The target was aspartyl-tRNA amidotransferase, with the sequence: MTLYQKIQDDMKTAMKEKNVETLSVLRLLWASLKNKAIDLKKELEDAEVISIIKSDAKKIEDALESFVAGERADLADKAKSELVILKKYLPAEMSDEDLESAVRKVLDELGQGNISGMGQAMGAVMEELRDQVDGKRVKVMIERLLKK

The starting binder was: GYEEAIRRARENPDADPIDLMLDFADVAAEEEVDPEELGEEAVERYSKAEGVSPEEAREWALSAYLAARRSQ

Predicted structure:
Amino acid sequence: MTLYQKIQDDMKTAMKEKNVETLSVLRLLWASLKNKAIDLKKELEDAEVISIIKSDAKKIEDALESFVAGERADLADKAKSELVILKKYLPAEMSDEDLESAVRKVLDELGQGNISGMGQAMGAVMEELRDQVDGKRVKVMIERLLKK
Amino acid sequence: GYEEAIRRARENPDADPIDLMLDFADVAAEEEVDPEELGEEAVERYSKAEGVSPEEAREWALSAYLAARRSQ
Repeated sequence: MTLYQKIQDDMKTAMKEKNVETLSVLRLLWASLKNKAIDLKKELEDAEVISIIKSDAKKIEDALESFVAGERADLADKAKSELVILKKYLPAEMSDEDLESAVRKVLDELGQGNISGMGQAMGAVMEELRDQVDGKRVKVMIERLLKK
Repeated sequence: GYEEAIRRARENPDADPIDLMLDFADVAAEEEVDPEELGEEAVERYSKAEGVSPEEAREWALSAYLAARRSQ
């Protein structure tokens, strides 16, 4: 079963169960998917669906930051719930153990005496890991491994 | 508007019933149309496609209407 079909099935389930919150999130995602399928003139592959989910999640993350800065806890809580729903369809993020191993490997390749600051370390790690992990998690891990 | 959504549905018999239901729900929520007047054509197509009663399909359409209201 493709991810596109799973999202369609989950919308049907949400309608049947009267899960209005999930349905409200998935209907917007579905519109994005249908628009992309029309643009590409083909059925979407799982990678294309994942890319769209990440894009929609990024928009919600940006809105969440604004809601927090504006002290709109009600809107911030709604955005957090929406992110949980969307991220369910994404591949599992790296475990903390795997992230630690990957970051440690990159930092070892740079050499402890050659690391000039957080920016250099972040650049090297993000180039290696790219879309596999959130940059905020990477920053925290680098700080932890550099004994901060 | 709502009348235009009905016209588009009739002009596109191959439209996915879920898409029709969501489109009618969105328009109805924006224009504050009575949820009991949600697109009879979408309800019928969905009922046939999913093998559920029209009454059950209408309850699912109400869920879509509420979801559209929540997003606004």

Every structure and effect on binding described here is a prediction model's presumably reasonable guess, and none was measured.

The first design made A64→K in helix 4 of the starting binder, the initial template, where alanine only grazed target L23. The variant was predicted to bind far less avidly than the template. It could not be placed confidently on the target, perhaps because a long, charged lysine did not fit beside that hydrophobic surface.

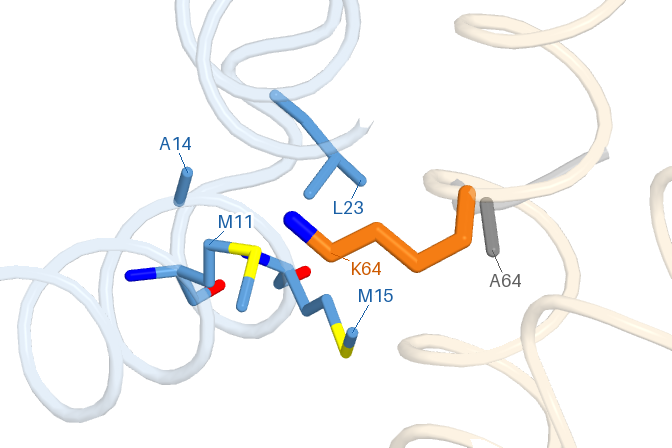
A64→K is laid onto the template's pose near target M11, A14, M15 and L23, with the old side chain gray, the new one orange and target residues blue. The close-ups each come from a single predicted structure, whose polar contacts are dashed; a bond that most other predictions lack is treated as absent in the text.

The next design paired L22→E in helix 2 with R70→D in helix 4. The leucine had rested on target M11 and M15, while the arginine touched target S24 and formed a salt bridge with E21. Predicted binding was impaired, and the binding mode became uncertain. Either acid could have been responsible, one facing methionines and the other a like charge.

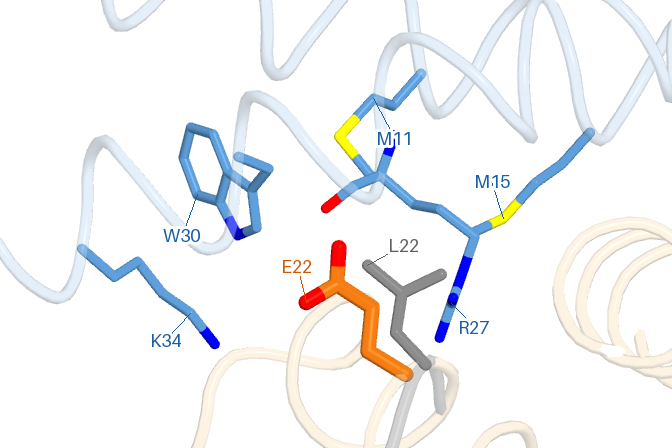
L22→E is shown with target M11, M15, R27, W30 and K34.

In helix 3, E50→D shortened a side chain that lay against target K12 and formed a salt bridge with it. Computed affinity came out behind the template's. No reliable arrangement emerged, but aspartate may have been too short to reach the lysine.

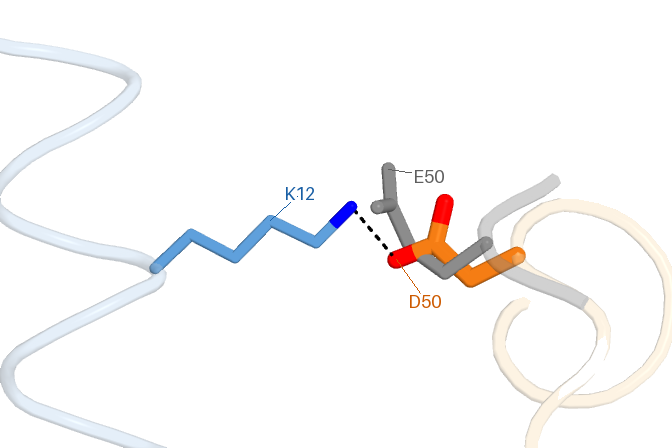
E50→D is shown with target K12.

A68→L enlarged a helix 4 residue that just brushed target R27. The mutant was expected to bind less avidly than the template. Its placement was doubtful; leucine possibly crowded the arginine while offering its charge no partner.

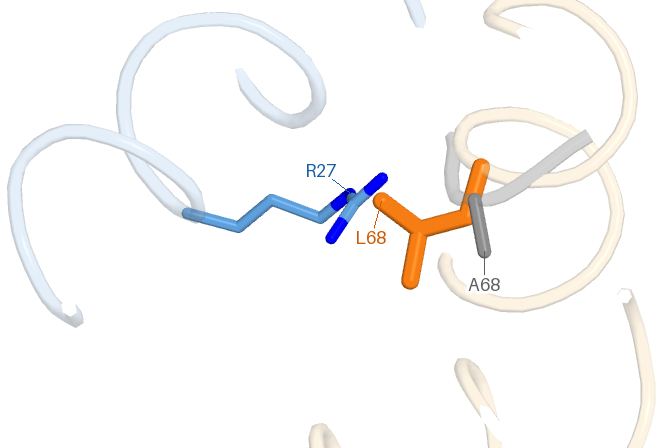
A68→L is laid onto the template's pose beside target R27.

M21→H in helix 2 came together with A67→G in helix 4. The methionine had leaned on target M15, and the alanine on target L23 and S24. This variant was predicted to bind far less avidly than the template, and no convincing complex formed. Both mutations plausibly removed nonpolar contact, and glycine can also destabilize a helix.

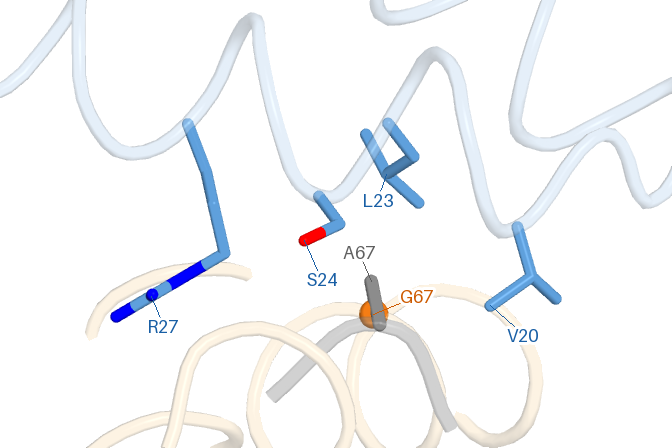
A67→G is shown with target V20, L23, S24 and R27.

A67→G was then combined with D26→I, which replaced the helix 2 aspartate that paired with target R27. Modelled binding was severely impaired, with no trustworthy pose. Isoleucine cannot form that salt bridge, though the glycine shared with the previous design was equally suspect.

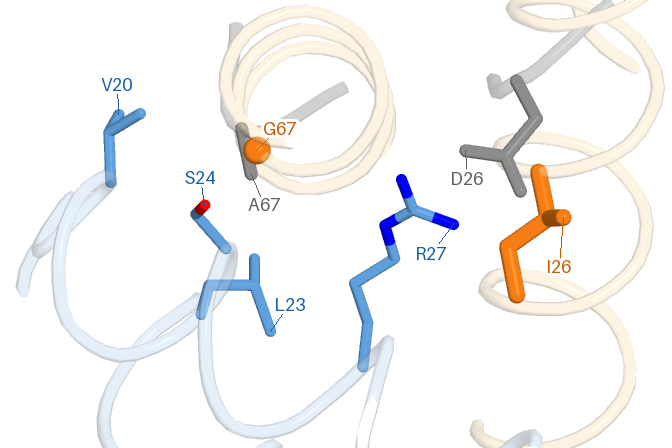
A67→G and D26→I are shown with target V20, L23, S24 and R27.

S63→I replaced a helix 4 serine that touched target M15 and hydrogen-bonded to its backbone. Predicted affinity came out ahead of the template's. Isoleucine gave up the hydrogen bond but reached across target M15, K18 and V20, suggesting that broader nonpolar contact was worth more here. This design became the template.

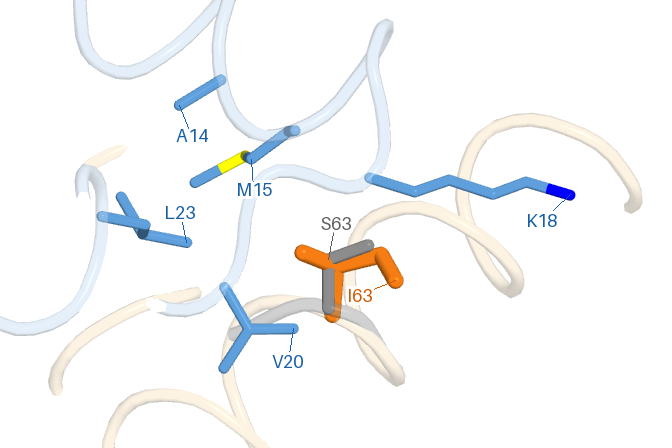
S63→I is shown with target A14, M15, K18, V20 and L23.

A67→S added a hydroxyl to the alanine nestled against target L23 and S24. The mutant was expected to bind far less avidly than the new template. It had no well-defined position on the target, perhaps because a polar group was costly to bury in this close contact.

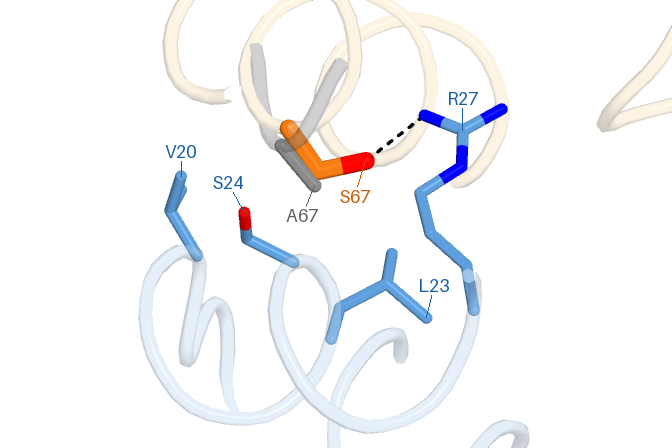
A67→S is shown with target V20, L23, S24 and R27.

In helix 2, I18→Y changed a residue that contacted target Q8, M11, K12 and M15. The variant was predicted to bind less avidly than the template. Tyrosine still touched M11, K12 and M15, and hydrogen-bonded to the backbone of M11 and K12. However, binder E50 lost its salt bridge to target K12, and binder I63 lost contact with target M15, so the bulky ring may have disturbed its neighbours.

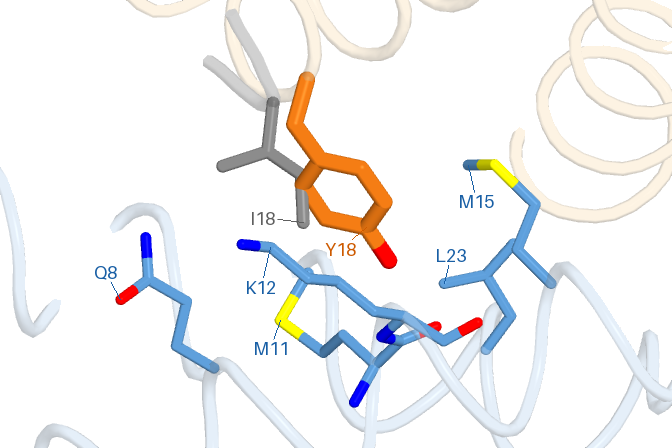
I18→Y is shown with target Q8, M11, K12, M15 and L23.

M21→L and E50→D together altered the binder's contacts with target M15 and K12, respectively. Binding was predicted to be impaired. Leucine scarcely reached M15, and aspartate made no lasting contact, again suggesting it was too short. Binder D23 gained a salt bridge to target K34, but binder I18 came away from target Q8 and M11. Since E50→D had been unfavorable alone, the leucine's own effect remained unclear.

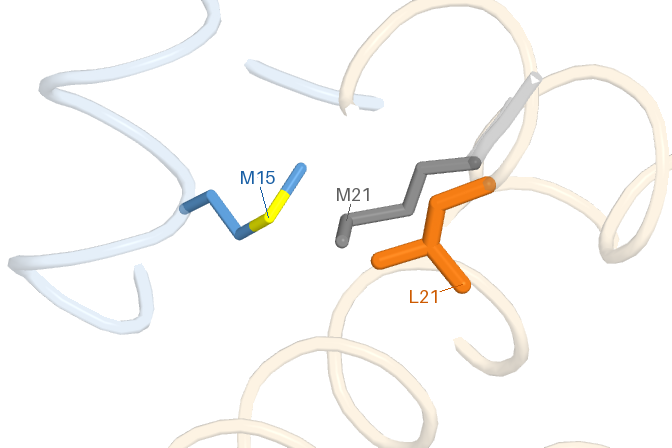
M21→L is shown with target M15.

R70→E reversed the charge of a residue that, in this template, lay along target V20, E21 and S24 and formed a salt bridge with E21. Computed affinity fell behind the template's. Glutamate kept only the S24 contact, and binder M21 separated from target M15. Repulsion from target E21 was a plausible cause.

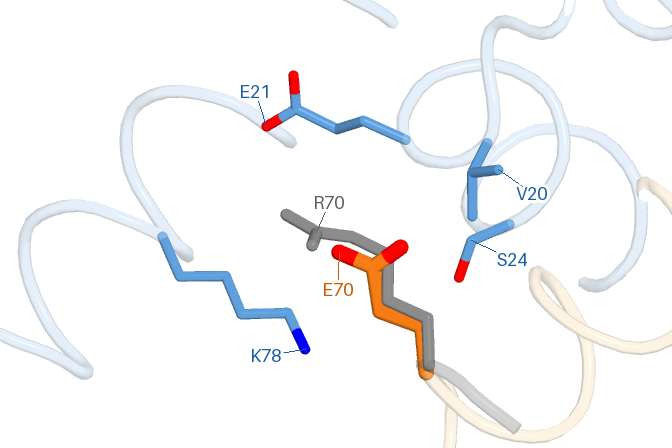
R70→E is shown with target V20, E21, S24 and K78.

W60→Y exchanged the helix 4 aromatic residue that sat against target M15 and K16. The mutant was expected to bind more avidly than the template. Tyrosine kept both contacts, while binder Y46 took over from binder M21 in touching target M15. The smaller ring may have let nearby side chains settle more comfortably around that methionine. The mutation joined S63→I in the template.

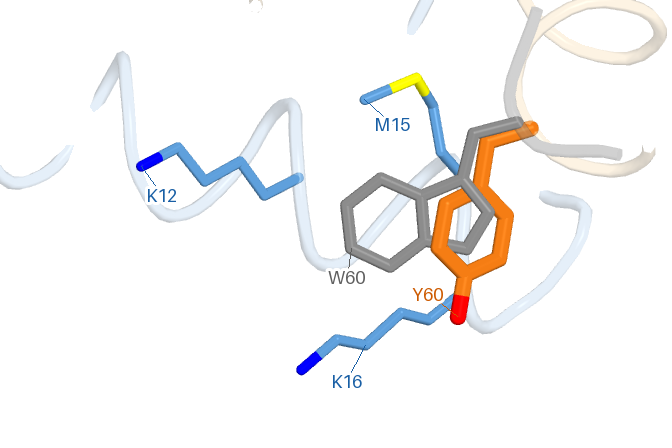
W60→Y is shown with target K12, M15 and K16.

I63→L substituted an isomer for the isoleucine spanning target M15, K18 and V20. The variant was predicted to bind far less avidly than the template. Leucine retained M15 and K18 but missed V20, and binder D19 no longer pressed against target K34. Meanwhile, binder M21 regained target M15, and the backbone of binder A67 hydrogen-bonded to target S24. Isoleucine's branching probably fitted the site better, although these mixed changes hardly explained so large a loss.

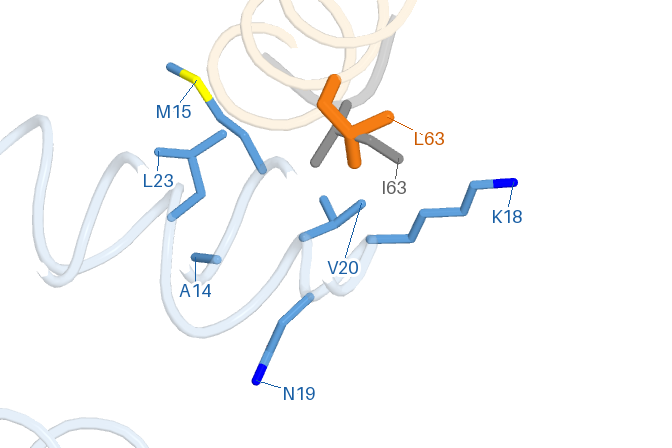
I63→L is shown with target residues including M15, K18 and V20.

D26→E lengthened the acidic side chain paired with target R27. Modelled binding was preserved, and the template stayed as it was. The salt bridge persisted, presumably because the flexible arginine could accommodate either length, though binder R70 lost a backbone hydrogen bond to target K78.

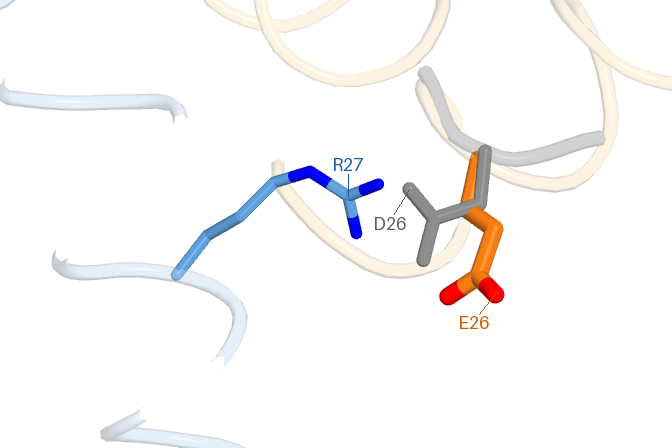
D26→E is shown with target R27.

R70→I removed an arginine that now touched target E21, S24 and K78, with a salt bridge to E21 and a backbone hydrogen bond to K78. Predicted affinity came out about even with the template's, and the mutation was not kept. Isoleucine lay against target V20 and S24. This packing, along with relief from the like charge of target K78, may have offset the lost polar bonds.

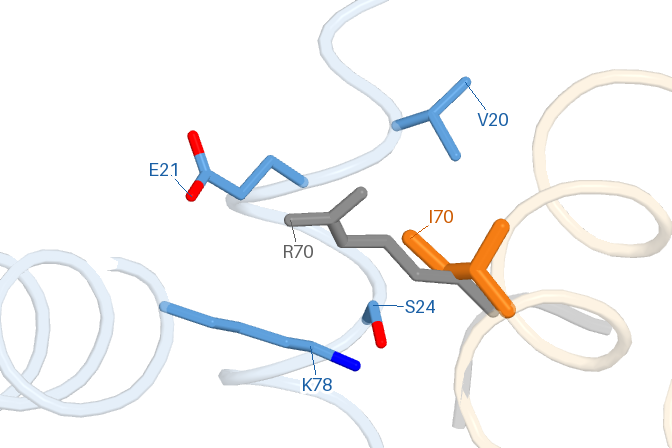
R70→I is shown with target V20, E21, S24 and K78.

I18→L in helix 2 was paired with R69→K in helix 4. The isoleucine had touched target Q8, M11, K12 and M15, whereas the arginine had no consistent contact. The mutant was expected to bind more avidly than the template. Leucine kept all but Q8, binder M21 returned to target M15, and the backbone of binder A67 gained a hydrogen bond to target S24. The helices may have seated better, but neither mutation was tested alone. Both were carried forward.

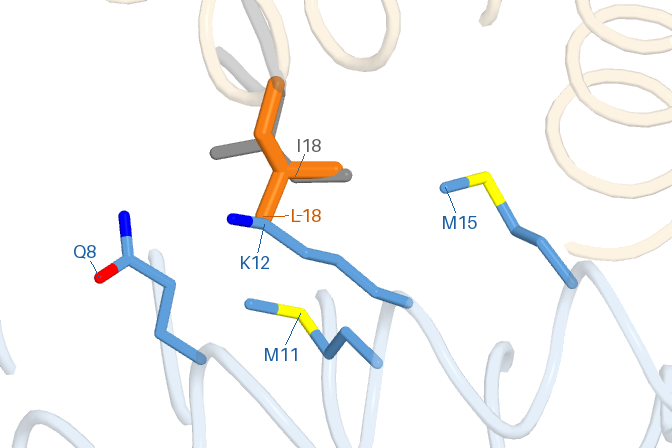
I18→L is shown with target Q8, M11, K12 and M15.

Y46→D replaced the helix 3 tyrosine resting on target M15. The variant was predicted to bind far less avidly than the template. No dependable complex was obtained, probably because a short, charged side chain could not replace the ring's packing against the methionine or within the binder.

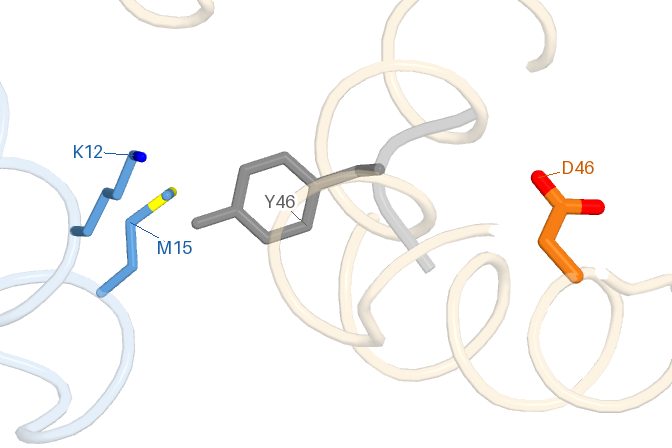
Y46→D is laid onto the template's pose near target K12 and M15.

The best design carried I18→L, W60→Y, S63→I and R69→K. It had a confidently modelled interface and was predicted to bind far better than the starting binder.

Its sequence was: GYEEAIRRARENPDADPLDLMLDFADVAAEEEVDPEELGEEAVERYSKAEGVSPEEAREYALIAYLAAKRSQ

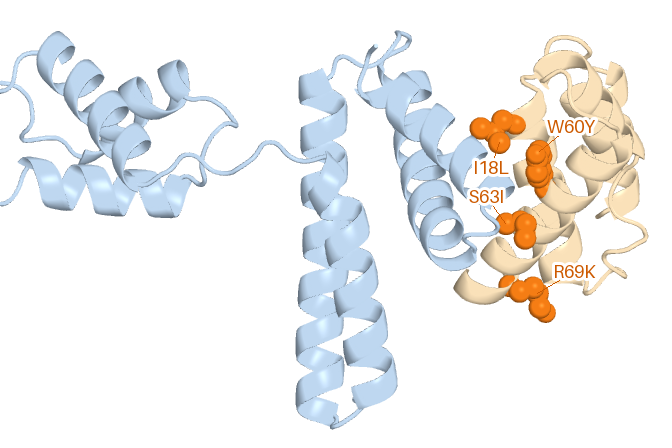
The final complex is shown with the target pale blue, the binder pale orange and the side chains that differ from the start as orange spheres.

Overall, the predictions favored a closely fitted hydrophobic cluster around target M15, formed by binder L18, M21, Y46, Y60 and I63. Beside it, binder L22, L66 and A67 covered target M11, V20 and L23, respectively. Shape appeared to matter as well as hydrophobicity: isoleucine was preferred to serine or leucine at binder position 63, tyrosine to tryptophan at 60, and an aliphatic side chain to tyrosine at 18. Alanine fared better than the replacements tried at 64, 67 and 68.

Around this cluster, the favored designs met the target's basic residues with acids: binder D19 for target K34, aspartate or glutamate at 26 for target R27, and the longer glutamate at 50 for target K12. Binder D19 also hydrogen-bonded to target W30, and binder S71 to target S24 and R27. Binder position 70 accepted arginine or isoleucine. The predictions argued against adding charge to the hydrophobic patch, enlarging the helix 4 alanines that faced the target, shortening binder E50, or placing an acid opposite target E21.